# Fitting a minibinder to an NADH pyrophosphatase

A proline on one of the target's helices offers its ring to two helices of the binder at once. The target is an NADH pyrophosphatase from Chloroflexota, possibly just one domain of it, and the binder has 81 residues. All structures and binding outcomes here are computed, with no measured affinities behind them.

Target sequence: MGGAMEQVQYPRVAVGAAVVRDGRVLFVRQTYHPFAGQWVVPAGLAEPGETVDETIRRELREETGIEVEVVGLIGLTSIAAPPPAHVFIIFLCRAATEEEPVADGVENAAAAYFSLEELAALEEPVEPQSLRIAVRVLRGDYQVLPPSDLQSGTIFTEMKAWM

Starting binder: MSELLRRGLEVLQEIREQGFDELAFYFGRFLAIADDDRIELKAAFKATASIVESQIRSTGNEEDIRFLRGILEKLKELERQ

Predicted structure:
């Protein structure tokens, strides 16, 4: 049984984005445990058959209706214990269009862009990792690993790198 | 270590001792992310308070509710520091 029944034995890969527009970062307000009622950056689990940039494009479309340009990788966090283990990959993105975000109405009750000042004024809680990401991005306190043209020959049909 | 972080860790320990492991996991993570920064510590207390409020609404155990209300009061006080 080397299939789906064994997935919990591996670290989960989650992908999130700081989507920047006009000095603001995109947030969604979750409806479900554990961060129900809290503002978070859009994120989701990587699925088989997609690269992590495809994951975040899909999640942003599903959660907010926004199309993005993936600018590059700005960080990751790794939690080995206690279980479940996770790797959370963080992309910097820009909105590809000027359309306003629309929450999906199921997993998210709201979607909005916030500046640092607006985040500080929110009455609802902001999830701390998302807050840290937004603060660093809006202050320019990050480095970007851009998409790379790394070639590995023809042995991989779907390979993408940021370096 | 700041006094604010020290007090937060004391609350975390109380949560662990009462067996609220999931709550302790999230609060501990929030405190680690805050990295002893005052503004981020207050965000951690506020985010944790929100989780506690949700648990109070969903539990039927009176002893647990009483404990969680005590924790909530402490978190709200720390948030105000």
């Amino acid at each position: 049984m080397g299939g789906a029944m064994e997935q919990v034995q591996y670290p989960r890969v989650a992908v999130g984005a700081a989507v920047v527009r006009d000095g603001r970062v995109l947030f969604v307000r979750q409806t479900y445990h554990p961060f129900a009622g809290q503002w978070v950056v859009p994120a989701g689990l990587a699925e088989p058959g997609e690269t992590v940039d495809e994951t975040i494009r899909r999640e942003l479309r599903e959660e907010t209706g926004i199309e993005v340009e993936v600018v590059g990788l700005i960080g990751l966090t790794s939690i080995a214990a206690p279980p479940p283990a996770h790797v959370f990959i963080i992309f910097l993105c820009r909105a590809a269009t000027e359309e306003e975000p629309v929450a999906d109405g199921v997993e998210n009750a709201a979607a909005a862009y916030f500046s640092l000042e607006e985040l500080a004024a929110l009455e609802e809680p902001v999830e701390p990792q998302s807050l840290r990401i937004a603060v660093r991005v809006l202050r320019g306190d990050y480095q970007v690993l851009p998409p790379s043209d790394l070639q590995s020959g023809t042995i991989f049909t779907e390979m993408k790198a940021w370096m | 270590m700041s006094e604010l972080l020290r007090r937060g860790l004391e609350v975390l320990q109380e949560i662990r001792e009462q067996g609220f492991d999931e709550l302790a996991f999230y609060f501990g993570r929030f405190l680690a992310i805050a990295d002893d920064d005052r503004i981020e510590l207050k965000a951690a207390f506020k985010a944790t308070a929100s989780i506690v409020e949700s648990q109070i609404r969903s539990t039927g155990n009176e002893e647990d509710i009483r404990f969680l209300r005590g924790i909530l009061e402490k978190l709200k006080e720390l948030e105000r520091q």

That proline is the target's P128. From the binder's second helix, F30 rests against it and the target's F35 and E127, while Y26 covers the target's P34 and F35. From the third helix, the binder's A47 also meets P128, and E40 forms a salt bridge with the target's R132. Each mutant is built on the best design so far and compared with it.

## F to Y at position 25 and A to L at position 44

This pair is predicted to weaken binding greatly and is dropped. The binder's F25, on the second helix, lies against the target's P82, and A44, on the third, grazes the target's P128. The mutant has no reliable modelled placement. Leucine may crowd the proline, or tyrosine's hydroxyl may fit poorly, but the effects cannot be separated.

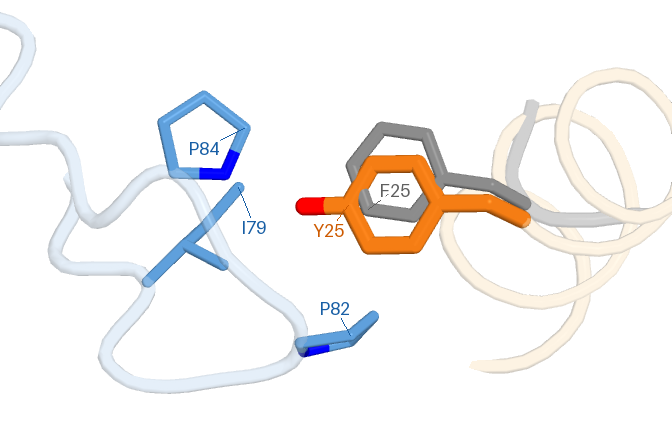
F to Y at position 25, laid onto the earlier design's pose near target I79, P82 and P84, with the old side chain gray, the new one orange and target residues blue. Dashes in these pictures mark polar contacts in a single prediction; a bond that most other predictions lack is treated as absent in the text.

## D to F at position 35 and I to V at position 51

Together these mutations are expected to hurt, and neither is kept. In the binder's loop, D35 brushes the target's R132, whereas phenylalanine finds no lasting partner. On the third helix, valine, like isoleucine, only skims the target's P34 and Q38, and also brushes its F35. Losing a negative charge near arginine may matter, though such faint contacts explain little.

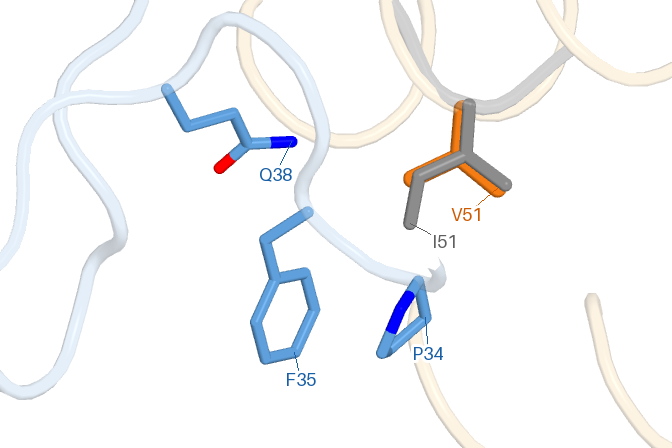
I to V at position 51, with target P34, F35 and Q38.

## I to T at position 51

Predicted binding is essentially unchanged, so isoleucine stays. Threonine packs against the target's P34 and hydrogen-bonds to its backbone and to target Q38. The binder's S50 and S54 also gain hydrogen bonds, to the target's A36 backbone and H33 respectively. These bonds may merely repay the cost of stripping water from polar groups.

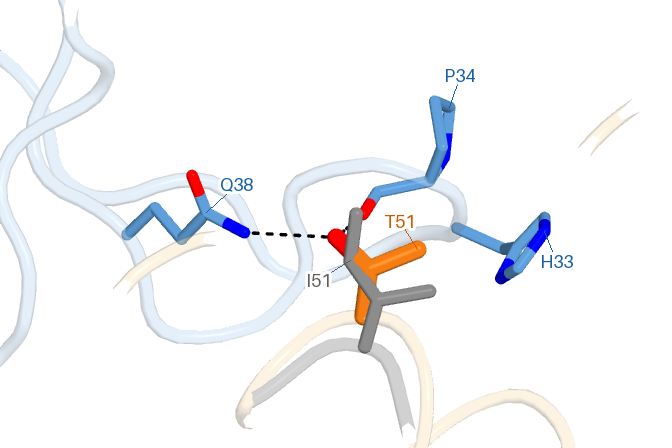
I to T at position 51, with target H33, P34 and Q38.

## F to M at position 25 and I to M at position 33

The two methionines are expected to reduce affinity and are set aside. Both sit on the second helix and keep the old contacts: M25 with the target's P82, and M33 with its Q129 and, through a backbone hydrogen bond, R132. Elsewhere, the binder's E22 loses its hydrogen bond to target H33, and R29 leaves target I79. Flexible side chains may brace the helix less well, though neither mutation is tested alone.

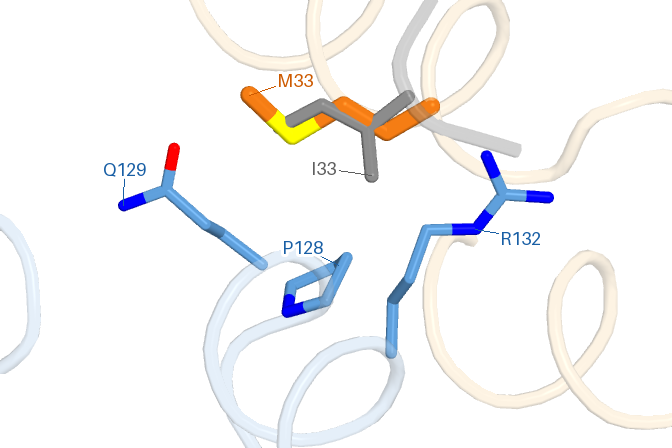
I to M at position 33, with target P128, Q129 and R132.

## D to Q at position 35 and A to R at position 44

A large drop in affinity is predicted, and the mutant is discarded. The binder's D35 and A44 lie lightly against the target's R132 and P128 respectively, but their replacements yield no trustworthy complex. Removing an acid and adding a long cation near R132 could cause repulsion. Crowding would also fit both leucine and arginine at position 44, although each comes with a second mutation.

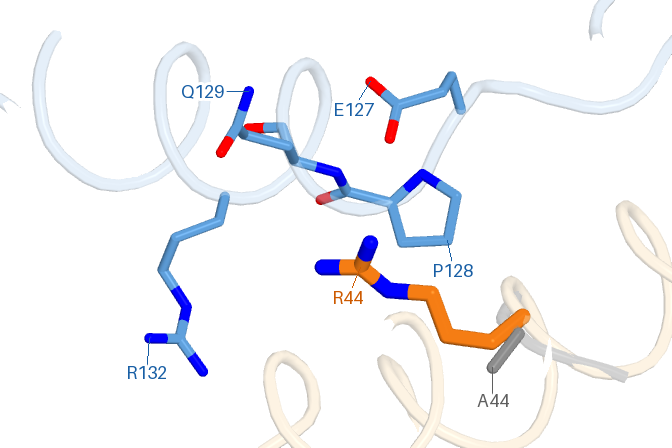
A to R at position 44, laid onto the earlier design's pose near target E127, P128, Q129 and R132.

## E to T at position 22

This mutation is expected neither to help nor to hurt, and glutamate remains. On the second helix, the binder's E22 touches and hydrogen-bonds to the target's H33, while the shorter threonine makes no stable contact. That bond apparently contributes little by itself.

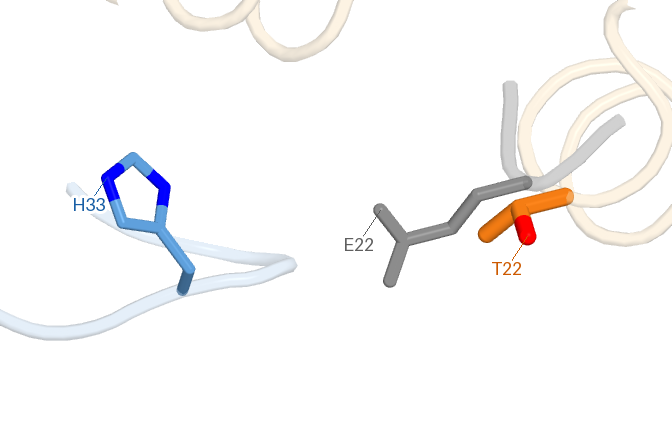
E to T at position 22, with target H33.

## F to L at position 30

Leucine is predicted to weaken binding severely, so phenylalanine stays. The binder's F30 spans the target's F35, E127 and P128, and without it the binder cannot be placed with confidence. Flat aromatic faces pack well against prolines and other rings, which suggests that being nonpolar is not enough here.

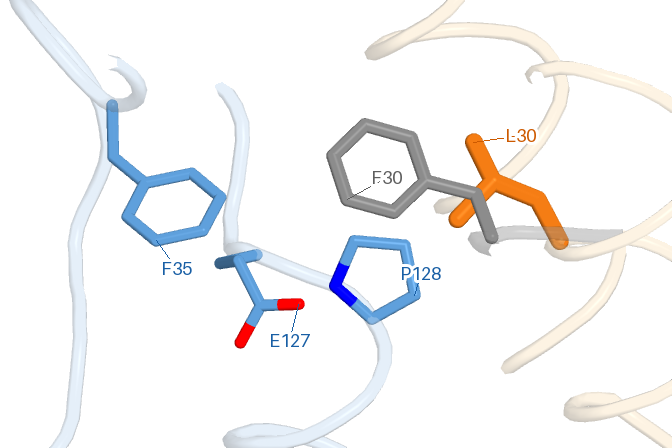
F to L at position 30, with target F35, E127 and P128.

## S to I at position 50

This change is expected to hurt badly and is not adopted. The binder's small S50, on the third helix, sits against the target's P125. With isoleucine, no dependable binding arrangement emerges. The helix probably passes too close to the target to accommodate a larger, branched side chain.

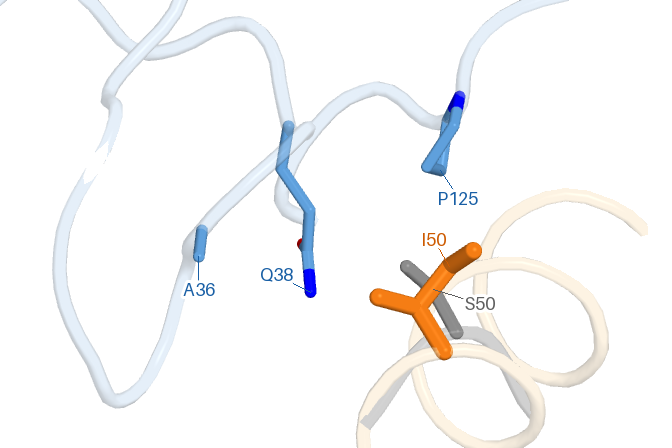
S to I at position 50, with target A36, Q38 and P125.

## F to Y at position 30 and E to N at position 40

The combination is expected to reduce affinity sharply, and both original residues stay. The binder's F30 lies on the target's F35, E127 and P128, and E40 pairs with target R132; the mutant's placement is too uncertain to assign contacts. Tyrosine may push a hydroxyl into a snug space, while asparagine gives up reach and charge. Either could be responsible.

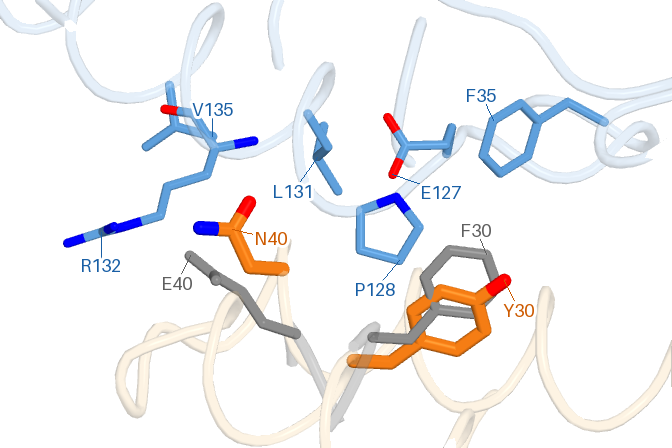
F to Y at position 30 and E to N at position 40, with target F35, E127, P128, L131, R132 and V135.

## F to E at position 25 and A to L at position 47

Much weaker binding is predicted, and the pair is rejected, with no credible complex to inspect. Glutamate puts a charge where the binder's F25 meets the target's nonpolar P82. The binder's A47 touches target P128 and makes a backbone hydrogen bond with target Q38, a close approach that leucine might obstruct. Both explanations are plausible.

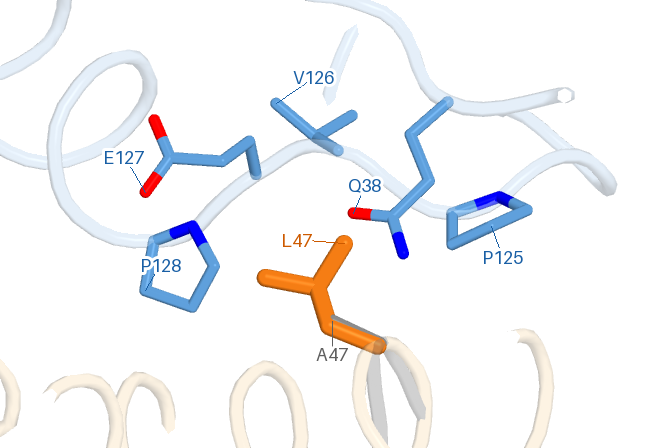
A to L at position 47, laid onto the earlier design's pose near target Q38, P125, V126, E127 and P128.

## D to E at position 37 and Q to Y at position 55

These mutations are predicted to strengthen binding, and both enter the best design so far. In the binder's loop, D37 has no consistent partner, while the longer glutamate just reaches the target's R132. On the third helix, neither glutamine nor tyrosine at position 55 holds a target contact. The contacts do not explain the gain or assign it to either mutation.

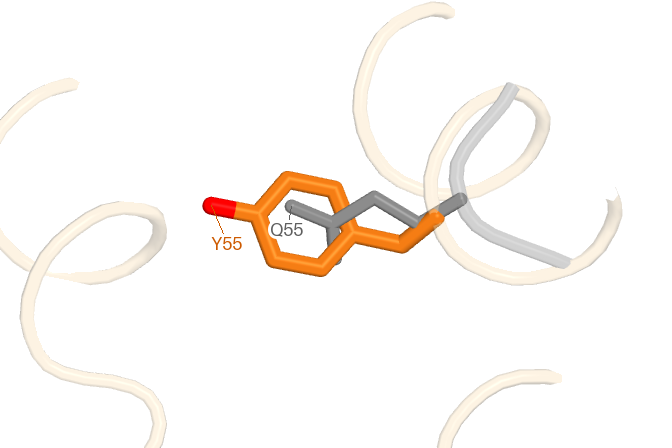
Q to Y at position 55, with no target residue close enough to draw.

## R to F at position 29

Phenylalanine is expected to enhance affinity and is carried forward. By now the binder's R29, on the second helix, only grazes the target's I79 and H86. The new ring packs against the target's strand residues T77 and I79 and its helical Q129, and the binder's F25 gains contact with I79 too. This uncharged surface seems to suit a nonpolar ring better than a flexible cation.

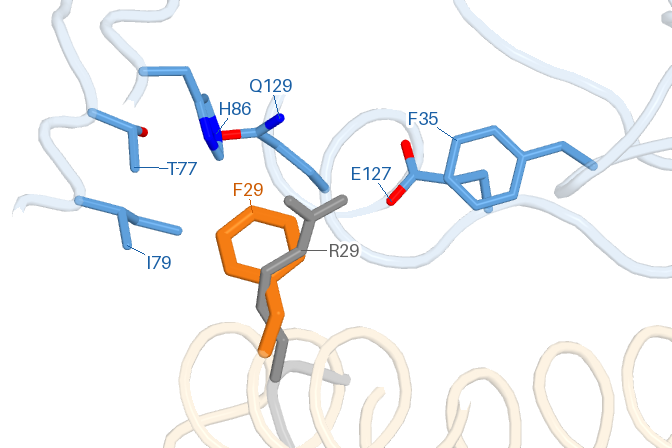
R to F at position 29, with target F35, T77, I79, H86, E127 and Q129.

## E to M at position 40

Here the mutation is predicted to strengthen binding substantially, and it joins the best design so far. The binder's E40, despite its initial salt bridge, now barely reaches the target's R132 and V135. Methionine settles against the target's P128, L131 and R132, while the binder's E37 gains a salt bridge to R132. The likely benefit is nonpolar packing along the target helix, with charge pairing supplied from the loop.

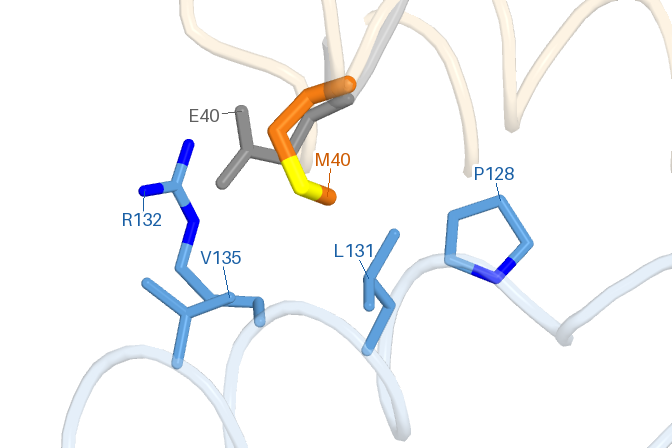
E to M at position 40, with target P128, L131, R132 and V135.

## F to I at position 30

Isoleucine is expected to hurt greatly, so F30 is retained. The smaller side chain keeps contact with the target's P128 but loses its F35 and E127. The binder's E22 also leaves target H33, and F25 leaves target I79. New contacts, from binder E37 to target R139 and binder I39 to target A120, suggest a shifted binder. As with leucine, an aliphatic group seems unable to replace the ring.

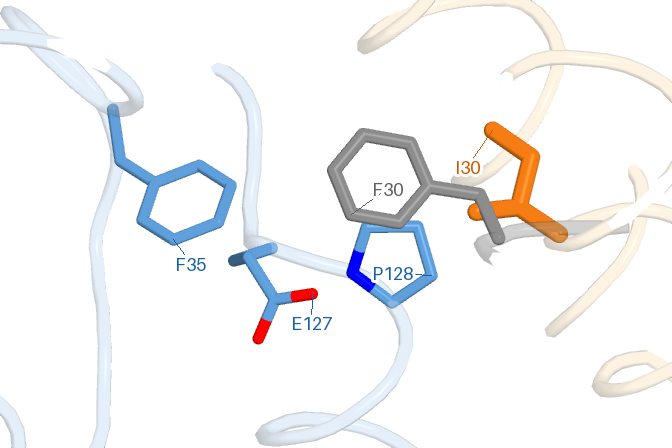
F to I at position 30, with target F35, E127 and P128.

## E to D at position 37

Restoring aspartate leaves predicted affinity about the same, and glutamate is kept. The shorter side chain loses the salt bridge to the target's R132 and finds no other steady partner, so that bridge seems dispensable. This hints that tyrosine at binder position 55 drove the earlier paired gain, although the surrounding design has since changed.

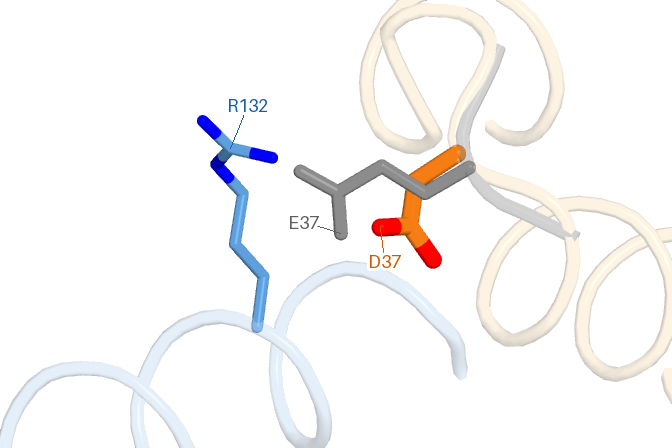
E to D at position 37, with target R132.

## The resulting design

The best design overall carries R to F at position 29, D to E at position 37, E to M at position 40 and Q to Y at position 55. It is predicted to bind far more strongly than the start, with a confidently modelled interface in which the binder's Y55 now rests against the target's H33.

Final binder: MSELLRRGLEVLQEIREQGFDELAFYFGFFLAIADDERIMLKAAFKATASIVESYIRSTGNEEDIRFLRGILEKLKELERQ

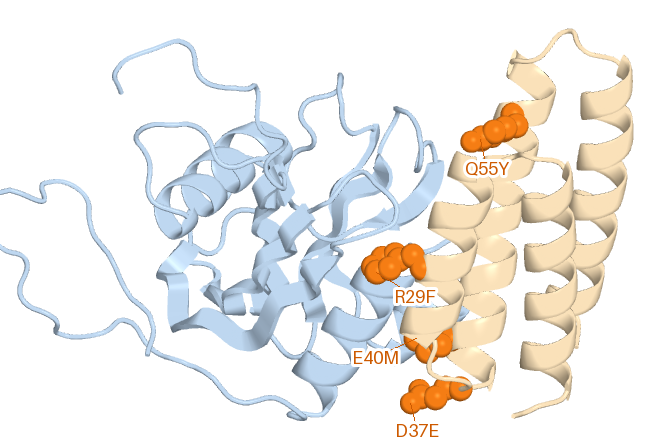
The whole final complex, with the target pale blue, the binder pale orange and the side chains that differ from the start as orange spheres.

## What this target wants from a binder

The predictions favor nonpolar packing around the target's P128 and across its nearby strands. Binder position 30 needs phenylalanine, among the residues tried, to span the target's F35, E127 and P128. Position 29 benefits from an aromatic ring against target T77, I79 and Q129, and position 40 from a long nonpolar side chain against target P128, L131 and R132. The binder's F25, Y26 and I33 extend this surface, and K46 hydrogen-bonds to the target's backbone at L122 and E123, though their individual contributions are not isolated.

The predictions also favor a small residue at binder position 50 and, on the weaker evidence of paired mutations, at 44 and 47. Polar contacts from positions 22, 37 and 51 make little predicted difference. Avoid trading the ring at position 30 for a branched aliphatic group, or adding bulk where the third helix runs close to the target's P125 and P128.